# Recognition of a Burkholderia short-chain dehydrogenase by a nanobody

The target is a short-chain dehydrogenase from Burkholderia.

Target sequence: MNDQSPVWFISGASSGLGRALADAVLERGRRAVVTARRPDSLSDLTGRYGERALASPLDVTDPASIASAVEQARSRFGAIDVLVNGAGCGYLAAI

Starting nanobody, numbered sequentially: QVQLVESGGGLVQTGDSLRLSCAASGRTSSIFSLGWFRQAPGKERELVAAIIPSVDFPYYADFAKGRFTISRDNAKNMLYLRMSSLKPEDTAVYYCAAATRGGNIDRPESYAYWGQGTQVTVSS

Here is the predicted structure of the unmutated complex.
Amino acid sequence: MNDQSPVWFISGASSGLGRALADAVLERGRRAVVTARRPDSLSDLTGRYGERALASPLDVTDPASIASAVEQARSRFGAIDVLVNGAGCGYLAAI
Amino acid sequence: QVQLVESGGGLVQTGDSLRLSCAASGRTSSIFSLGWFRQAPGKERELVAAIIPSVDFPYYADFAKGRFTISRDNAKNMLYLRMSSLKPEDTAVYYCAAATRGGNIDRPESYAYWGQGTQVTVSS
């Protein structure tokens, strides 16, 4: 569909830049995968935004964790269109 | 390619306000984020503020919150930084930058295009 919004993937979404960006994206009705090492820190985002937010655990130093988060994002939303690092690590730029 | 030209720098006194401008030209439709960075003598470039136009998301460094405002004029392809309550520690060369991909919008390494910089000097 030409009118579907891009799916955002945001690392480090529990605080700081990543949290502020996640709030802005989701508030505007977009879909987002929000990630943190401890996903319970994201429960208020998923509670507030419902099915448009997918919370995934992510350890940017662990390739298996990265693969799992990417697979969950693709299973839920079908794509990842925009990737932003809120965690200060460059690993996700390689995806 | 994207070209960026800053203007509006100068010598001001503590407590003054100043507005920096950045004219963007070229392939501006490819821009993912625009940012203002600054570099004081002997220090590394640091984020002042950034904006992601597609979601109208401004982000500020802690030192800038409450004092600085990033904004755009889409029709003119202009990026602005309004600085108020200026202090001597704000003395730096200020750079406009553009990134064409996502990533770390607060990091200079994510930005492929840079202006030449405009000097801001805040005297006591």

All structures and binding effects described here come from computed models of the complex, not from measurements.

## CDR3 and the target strand

The first candidate combines Gly103Ile and Asn104Leu in the nanobody's CDR3 and is predicted to bind far more weakly. In the parent sequence, Gly103 forms backbone hydrogen bonds with target strand residues Leu83 and Asn85, and Asn104 also bonds to Asn85. Leucine cannot supply a side-chain hydrogen bond, but the candidate has no reliable docked structure to show which change matters.

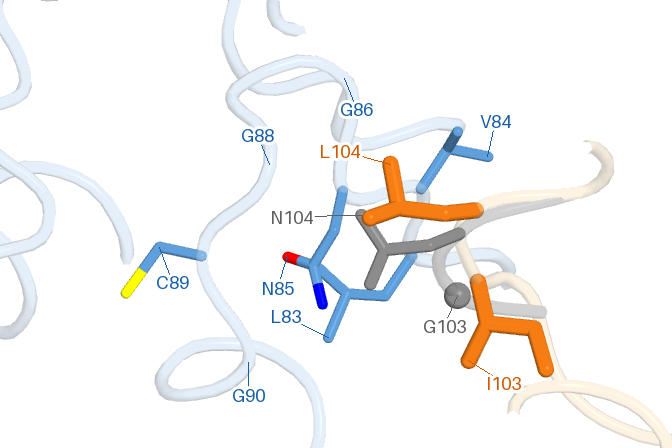
Gly103Ile and Asn104Leu near target Leu83, Val84 and Asn85, with old side chains gray, new ones orange and target residues blue. The close-ups each come from a single predicted structure, whose polar contacts are dashed; some don't hold up in repeat predictions, and the text doesn't count them.

Pairing Gly103Ile with Arg107Asn, also in CDR3, is expected to reduce affinity. Ile103 keeps the backbone bonds and touches target Ala93, and binder Gly102 gains a backbone bond to Leu83. The shorter Asn107, however, loses arginine's hydrogen bond to the backbone of target Gly88. Either substitution could be responsible.

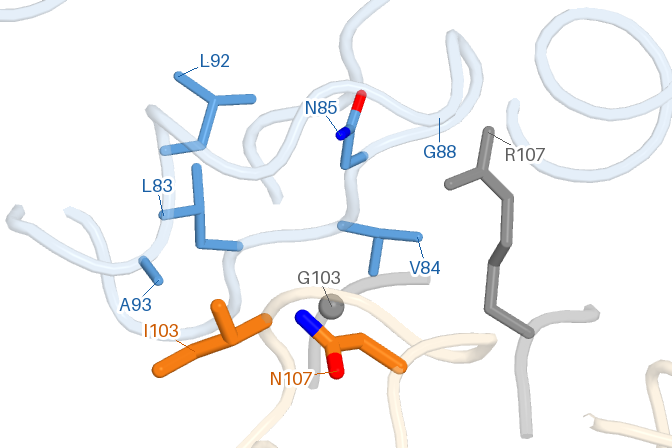
Gly103Ile and Arg107Asn with target Leu83, Asn85, Gly88 and Ala93.

With Asn104Ser alone, the nanobody is predicted to bind more tightly. Serine retains the hydrogen bond to target Asn85 while giving up asparagine's packing against it. A smaller polar group may make this bond with less crowding. The candidate becomes the parent sequence.

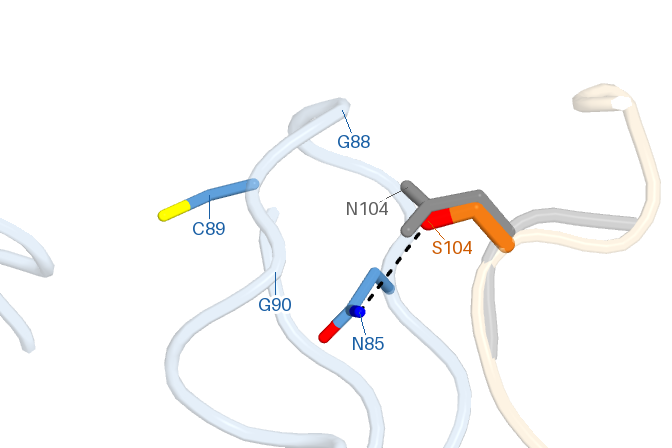
Asn104Ser beside target Asn85, Gly88, Cys89 and Gly90.

Ser104Ile with Ile105Ala is far inferior by the score, and no dependable binding mode emerges. The pair removes both the hydroxyl that bonds to target Asn85 and most of the hydrophobic side chain resting on Leu17 of the target helix. Either loss could plausibly unseat CDR3.

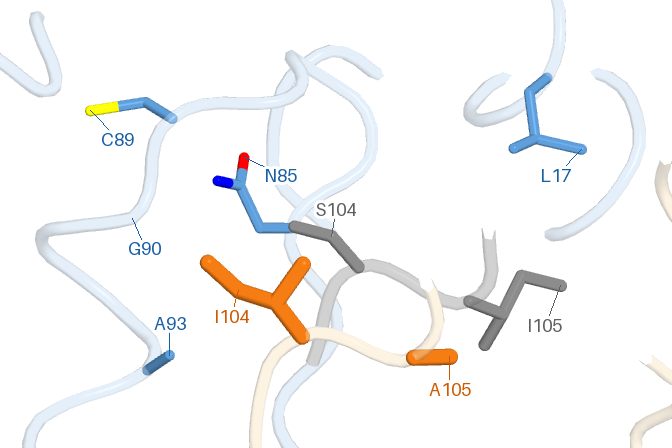
Ser104Ile and Ile105Ala with target Leu17 and Asn85.

## CDR2 and CDR3 along the helix and strand

A candidate carrying Tyr59Gln in CDR2 and Gly102Lys in CDR3 is predicted to bind much worse. In the parent sequence, the Tyr59 ring lies against target Leu17, while Gly102 only grazes Leu83. The substitutions remove an aromatic surface and add a long charged chain near the strand, but the model is too uncertain to separate their effects.

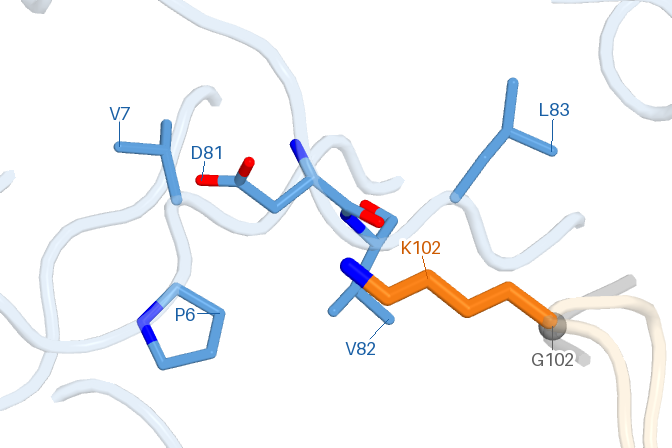
Gly102Lys laid onto the parent's pose, near target Asp81, Val82 and Leu83.

Phe57Leu and Tyr59Arg, both in CDR2, are together expected to reduce affinity sharply. Phe57 covers target Leu17, Ala20, Leu21 and Ala24, with Tyr59 adding to the cover of Leu17. A smaller side chain and a charged one probably suit this nonpolar helix face poorly, although no trustworthy complex is obtained.

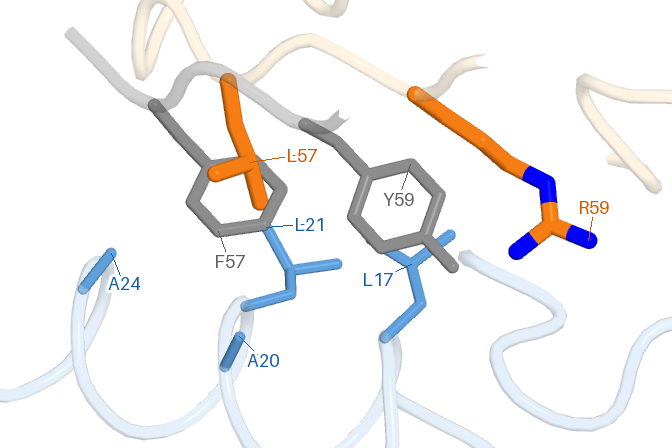
Phe57Leu and Tyr59Arg against target Leu17, Ala20, Leu21 and Ala24.

Pro58Thr in CDR2 with Ser110Gly in CDR3 is predicted to bind better. Neither position touches the target consistently, before or after, though binder Val55 gains contact with target Arg30. Replacing a proline and introducing a glycine may let the loops settle differently, but the contacts do not establish a cause. Both substitutions enter the parent sequence.

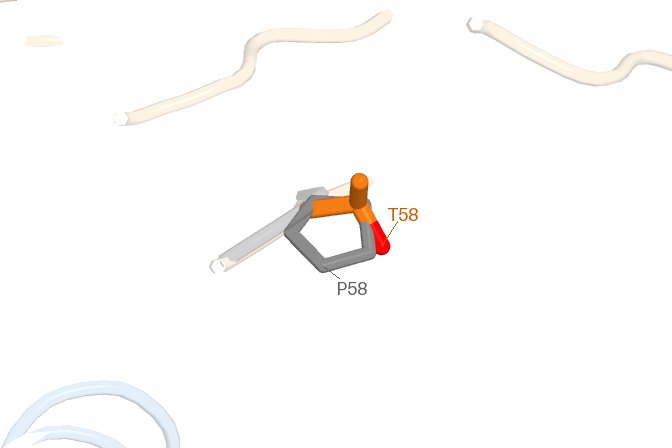
Pro58Thr, with no target residue close enough to be drawn.

## The arginine patch and the strand edge

Ser54Asp in CDR2 leaves predicted affinity essentially unchanged. Aspartate keeps the backbone hydrogen bond to Arg30, in a target loop, and adds a salt bridge with it. The cost of stripping water from the charges may offset their attraction. The parent sequence keeps serine.

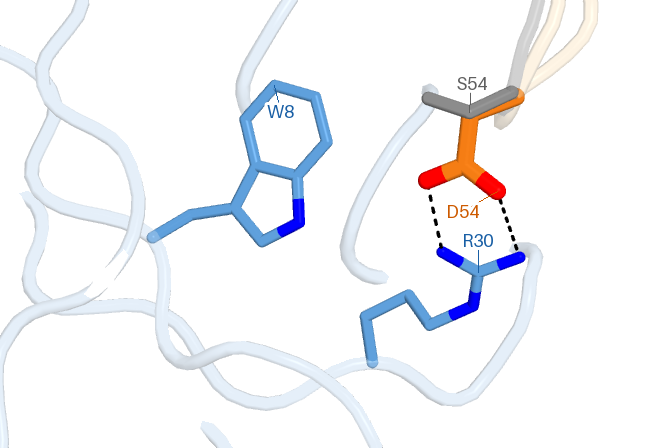
Ser54Asp with target Trp8 and Arg30.

Next door, Val55Asp is predicted to bind far more weakly. Valine nestles among target Trp8, Val25, Arg28 and Arg30 and makes a backbone bond to Arg28. Aspartate retains only Arg30, now with a salt bridge, and the nanobody shifts. Binder Phe32 loses Val84, Ile52 loses Leu21, and Ser104 loses its bond to Asn85. Despite the nearby arginines, this site appears to need nonpolar packing.

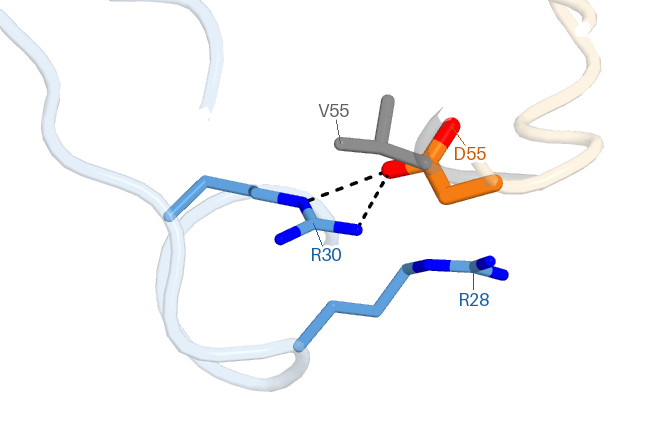
Val55Asp near target Arg28 and Arg30, with the old binder laid onto the new pose.

Combining Ser54His with Gly103Asp gives a candidate far inferior by the score. His54 touches target Trp8 but lacks the backbone bond to Arg30. Asp103 bonds to Asn85 but abandons the backbone pairing with the strand, and binder Gly102 now pairs with Asn85, suggesting that CDR3 has slipped. Binder Ile52, Val55 and Ser104 lose their links to Trp8, Arg30 and Asn85, respectively.

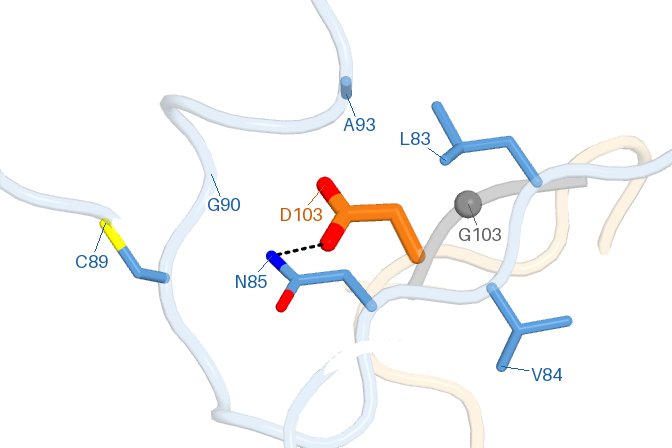
Gly103Asp beside target Leu83, Val84 and Asn85.

Arg101Glu and Gly103His in CDR3 are likewise predicted to bind much worse. Position 101 has no stable target contact with either charge. His103 trades the backbone pairing for a hydrogen bond to target Asn85, and the same changes recur at binder Gly102, Ile52, Val55 and Ser104. New contacts from binder Phe57 to Leu17 and Tyr59 to Gly16 evidently do not compensate.

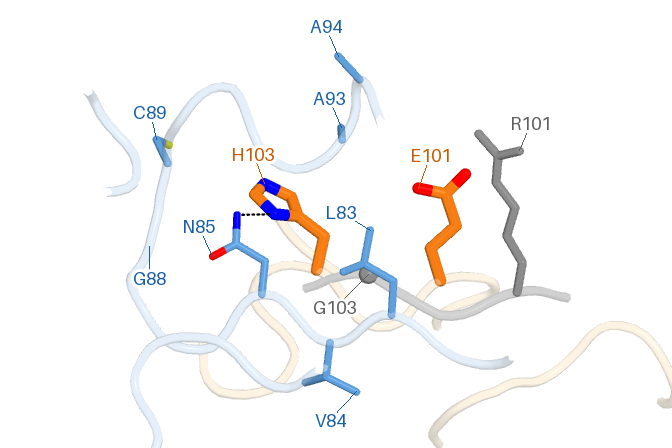
Gly103His and Arg101Glu, shown with target Leu83, Val84 and Asn85.

Val55Gln is expected to reduce affinity. Glutamine still reaches target Trp8, Val25 and Arg28, but loses the Arg30 contact and the backbone bond to Arg28. Binder Ile52 also parts from Trp8, and Ser54 from Arg30. A longer, polar side chain seems to fit here less snugly than valine.

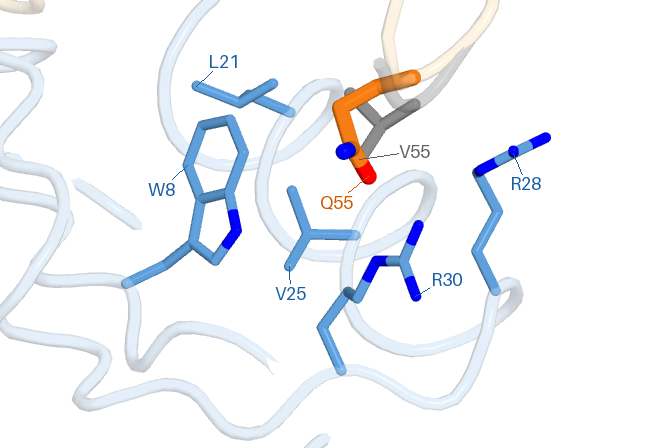
Val55Gln among target Trp8, Val25, Arg28 and Arg30.

The candidate with Ser54Gly and Gly103Phe is predicted to bind far more weakly. Gly54 preserves the backbone bond to target Arg30. Phe103 lies against Leu83, Asn85 and Ala93 but forfeits the backbone pairing, again with Gly102 bonding to Asn85 and the same losses at binder Ile52, Val55 and Ser104. This recurring pattern implicates position 103, although it is never changed alone.

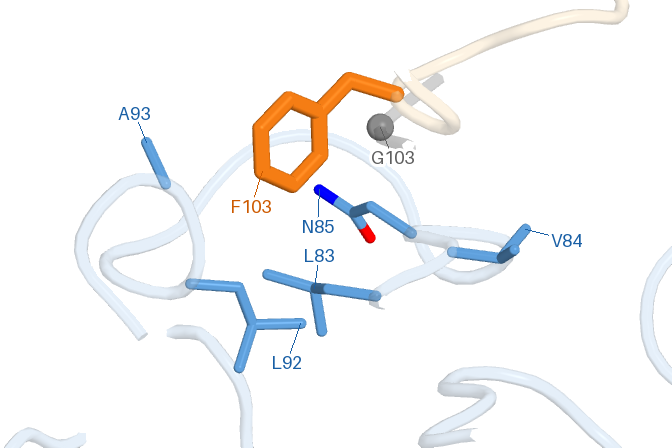
Gly103Phe with target Leu83, Asn85 and Ala93.

## The nonpolar helix face

Phe57Val with Tyr59Pro is far inferior by the score and yields no credible docking. Both CDR2 rings are gone, Phe57 from target Ala20, Leu21 and Ala24, and Tyr59 from Leu17. The replacements are nonpolar but probably too small to cover the helix, and proline may also distort the binder's backbone.

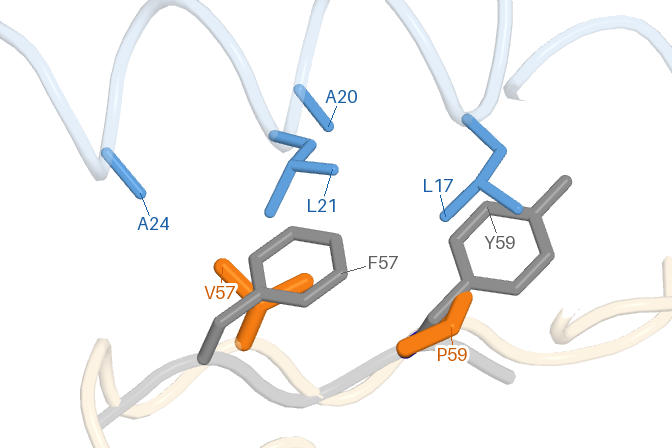
Phe57Val and Tyr59Pro facing target Leu17, Ala20, Leu21 and Ala24.

Ile105Leu in CDR3 is expected to reduce affinity greatly. Isoleucine rests on target Leu17, whereas leucine meets Val84 instead, and binder Phe32 in CDR1 loses its own contact with Val84. Since the two isomers have the same size, the position of the branch appears to matter.

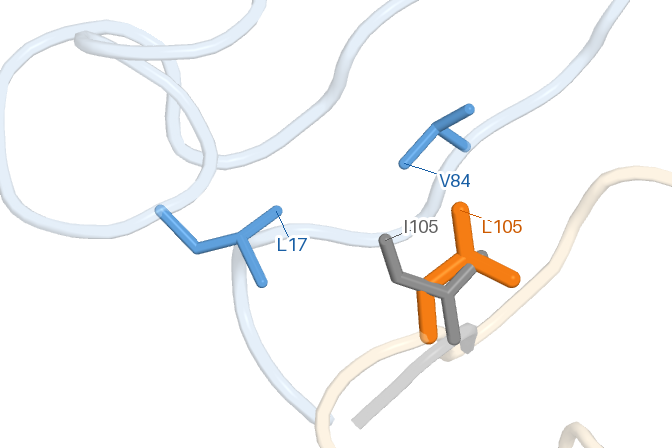
Ile105Leu with target Leu17 and Val84.

With Phe57Tyr, the nanobody is predicted to bind much worse. The ring still meets target Ala20, Leu21 and Ala24, but binder Ile52 loses Trp8 and Val55 loses Arg30. The added hydroxyl gains no hydrogen bond to the target and may nudge CDR2 out of place.

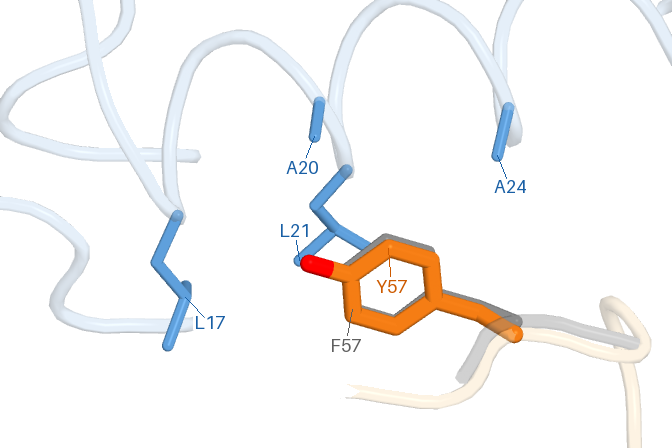
Phe57Tyr against target Leu17, Ala20, Leu21 and Ala24.

## Around target Trp8 and Leu83

Val55Thr together with Gly102Ser is predicted to bind more weakly. Threonine keeps target Trp8 and the backbone bond to Arg28 but no longer packs against Val25 or either arginine, and binder Ile52 loses Leu21. Ser102 adds a hydrogen bond to the Leu83 backbone. The reduced packing fits a preference for nonpolar valine, though neither substitution is isolated.

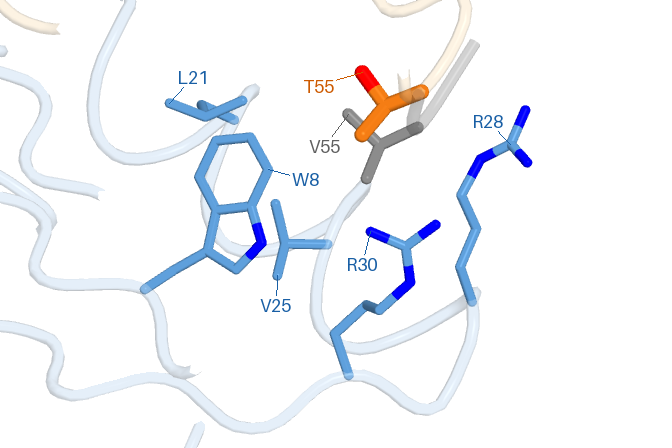
Val55Thr with target Trp8, Leu21, Val25, Arg28 and Arg30.

Gly102Lys on its own is far inferior by the score, with no reliable placement on the target. Glycine only brushes target Leu83, and there may be no room beside the strand for a long charged chain. Lysine could therefore account for the earlier result with Tyr59Gln, leaving that substitution's own effect unknown.

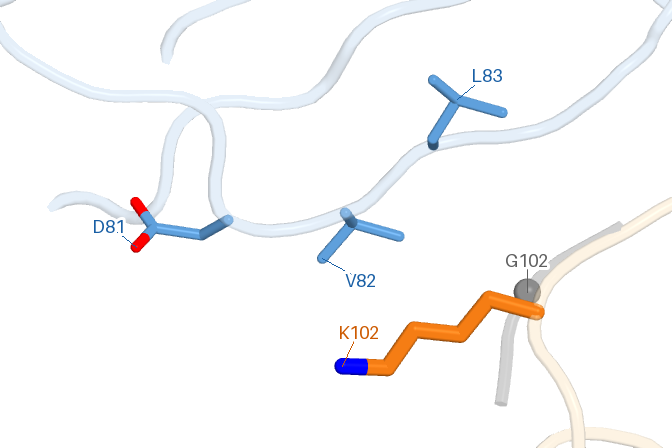
Gly102Lys near target Asp81, Val82 and Leu83.

## What the target wants from a binder

The best design carries Pro58Thr, Asn104Ser and Ser110Gly. It is predicted to bind far better than the starting nanobody, with moderate confidence in the modelled interface.

Final sequence: QVQLVESGGGLVQTGDSLRLSCAASGRTSSIFSLGWFRQAPGKERELVAAIIPSVDFTYYADFAKGRFTISRDNAKNMLYLRMSSLKPEDTAVYYCAAATRGGSIDRPEGYAYWGQGTQVTVSS

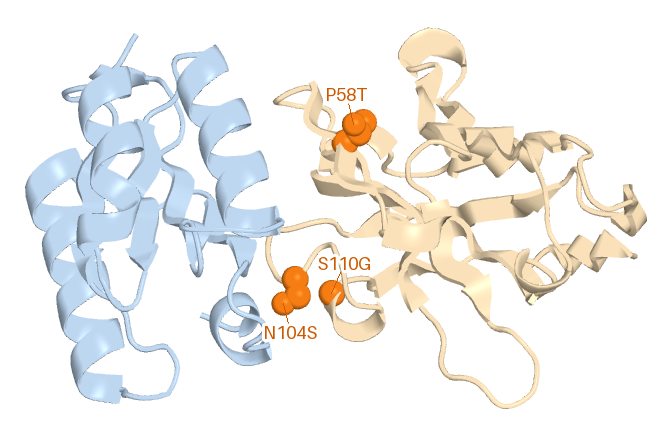
The final complex, with the target pale blue, the binder pale orange and side chains that differ from the start as orange spheres.

The predictions favor closely fitted nonpolar side chains over the target's helix and adjoining strands: binder Val55 at Trp8 and Val25, Phe57 at Ala20, Leu21 and Ala24, and Ile105 at Leu17. Even Tyr57 and Leu105 are strongly disfavored. Tyr59 also covers Leu17, but is never varied alone. Binder Phe32 and Ile52, which meet Trp8, and Asp56, which forms a salt bridge with Arg28, contribute untested contacts.

Along target Leu83 to Asn85, the models favor backbone pairing through binder Gly103 and a small hydrogen-bonding serine at 104, with glycine retained at 102. Away from direct contact, they favor Thr58 and Gly110 as a pair. They argue against lysine at 102, polar residues at 55, and side chains at 103 that disrupt the pairing. An added salt bridge to target Arg30 brings no predicted gain from position 54, and from position 55 it does not make up for lost packing.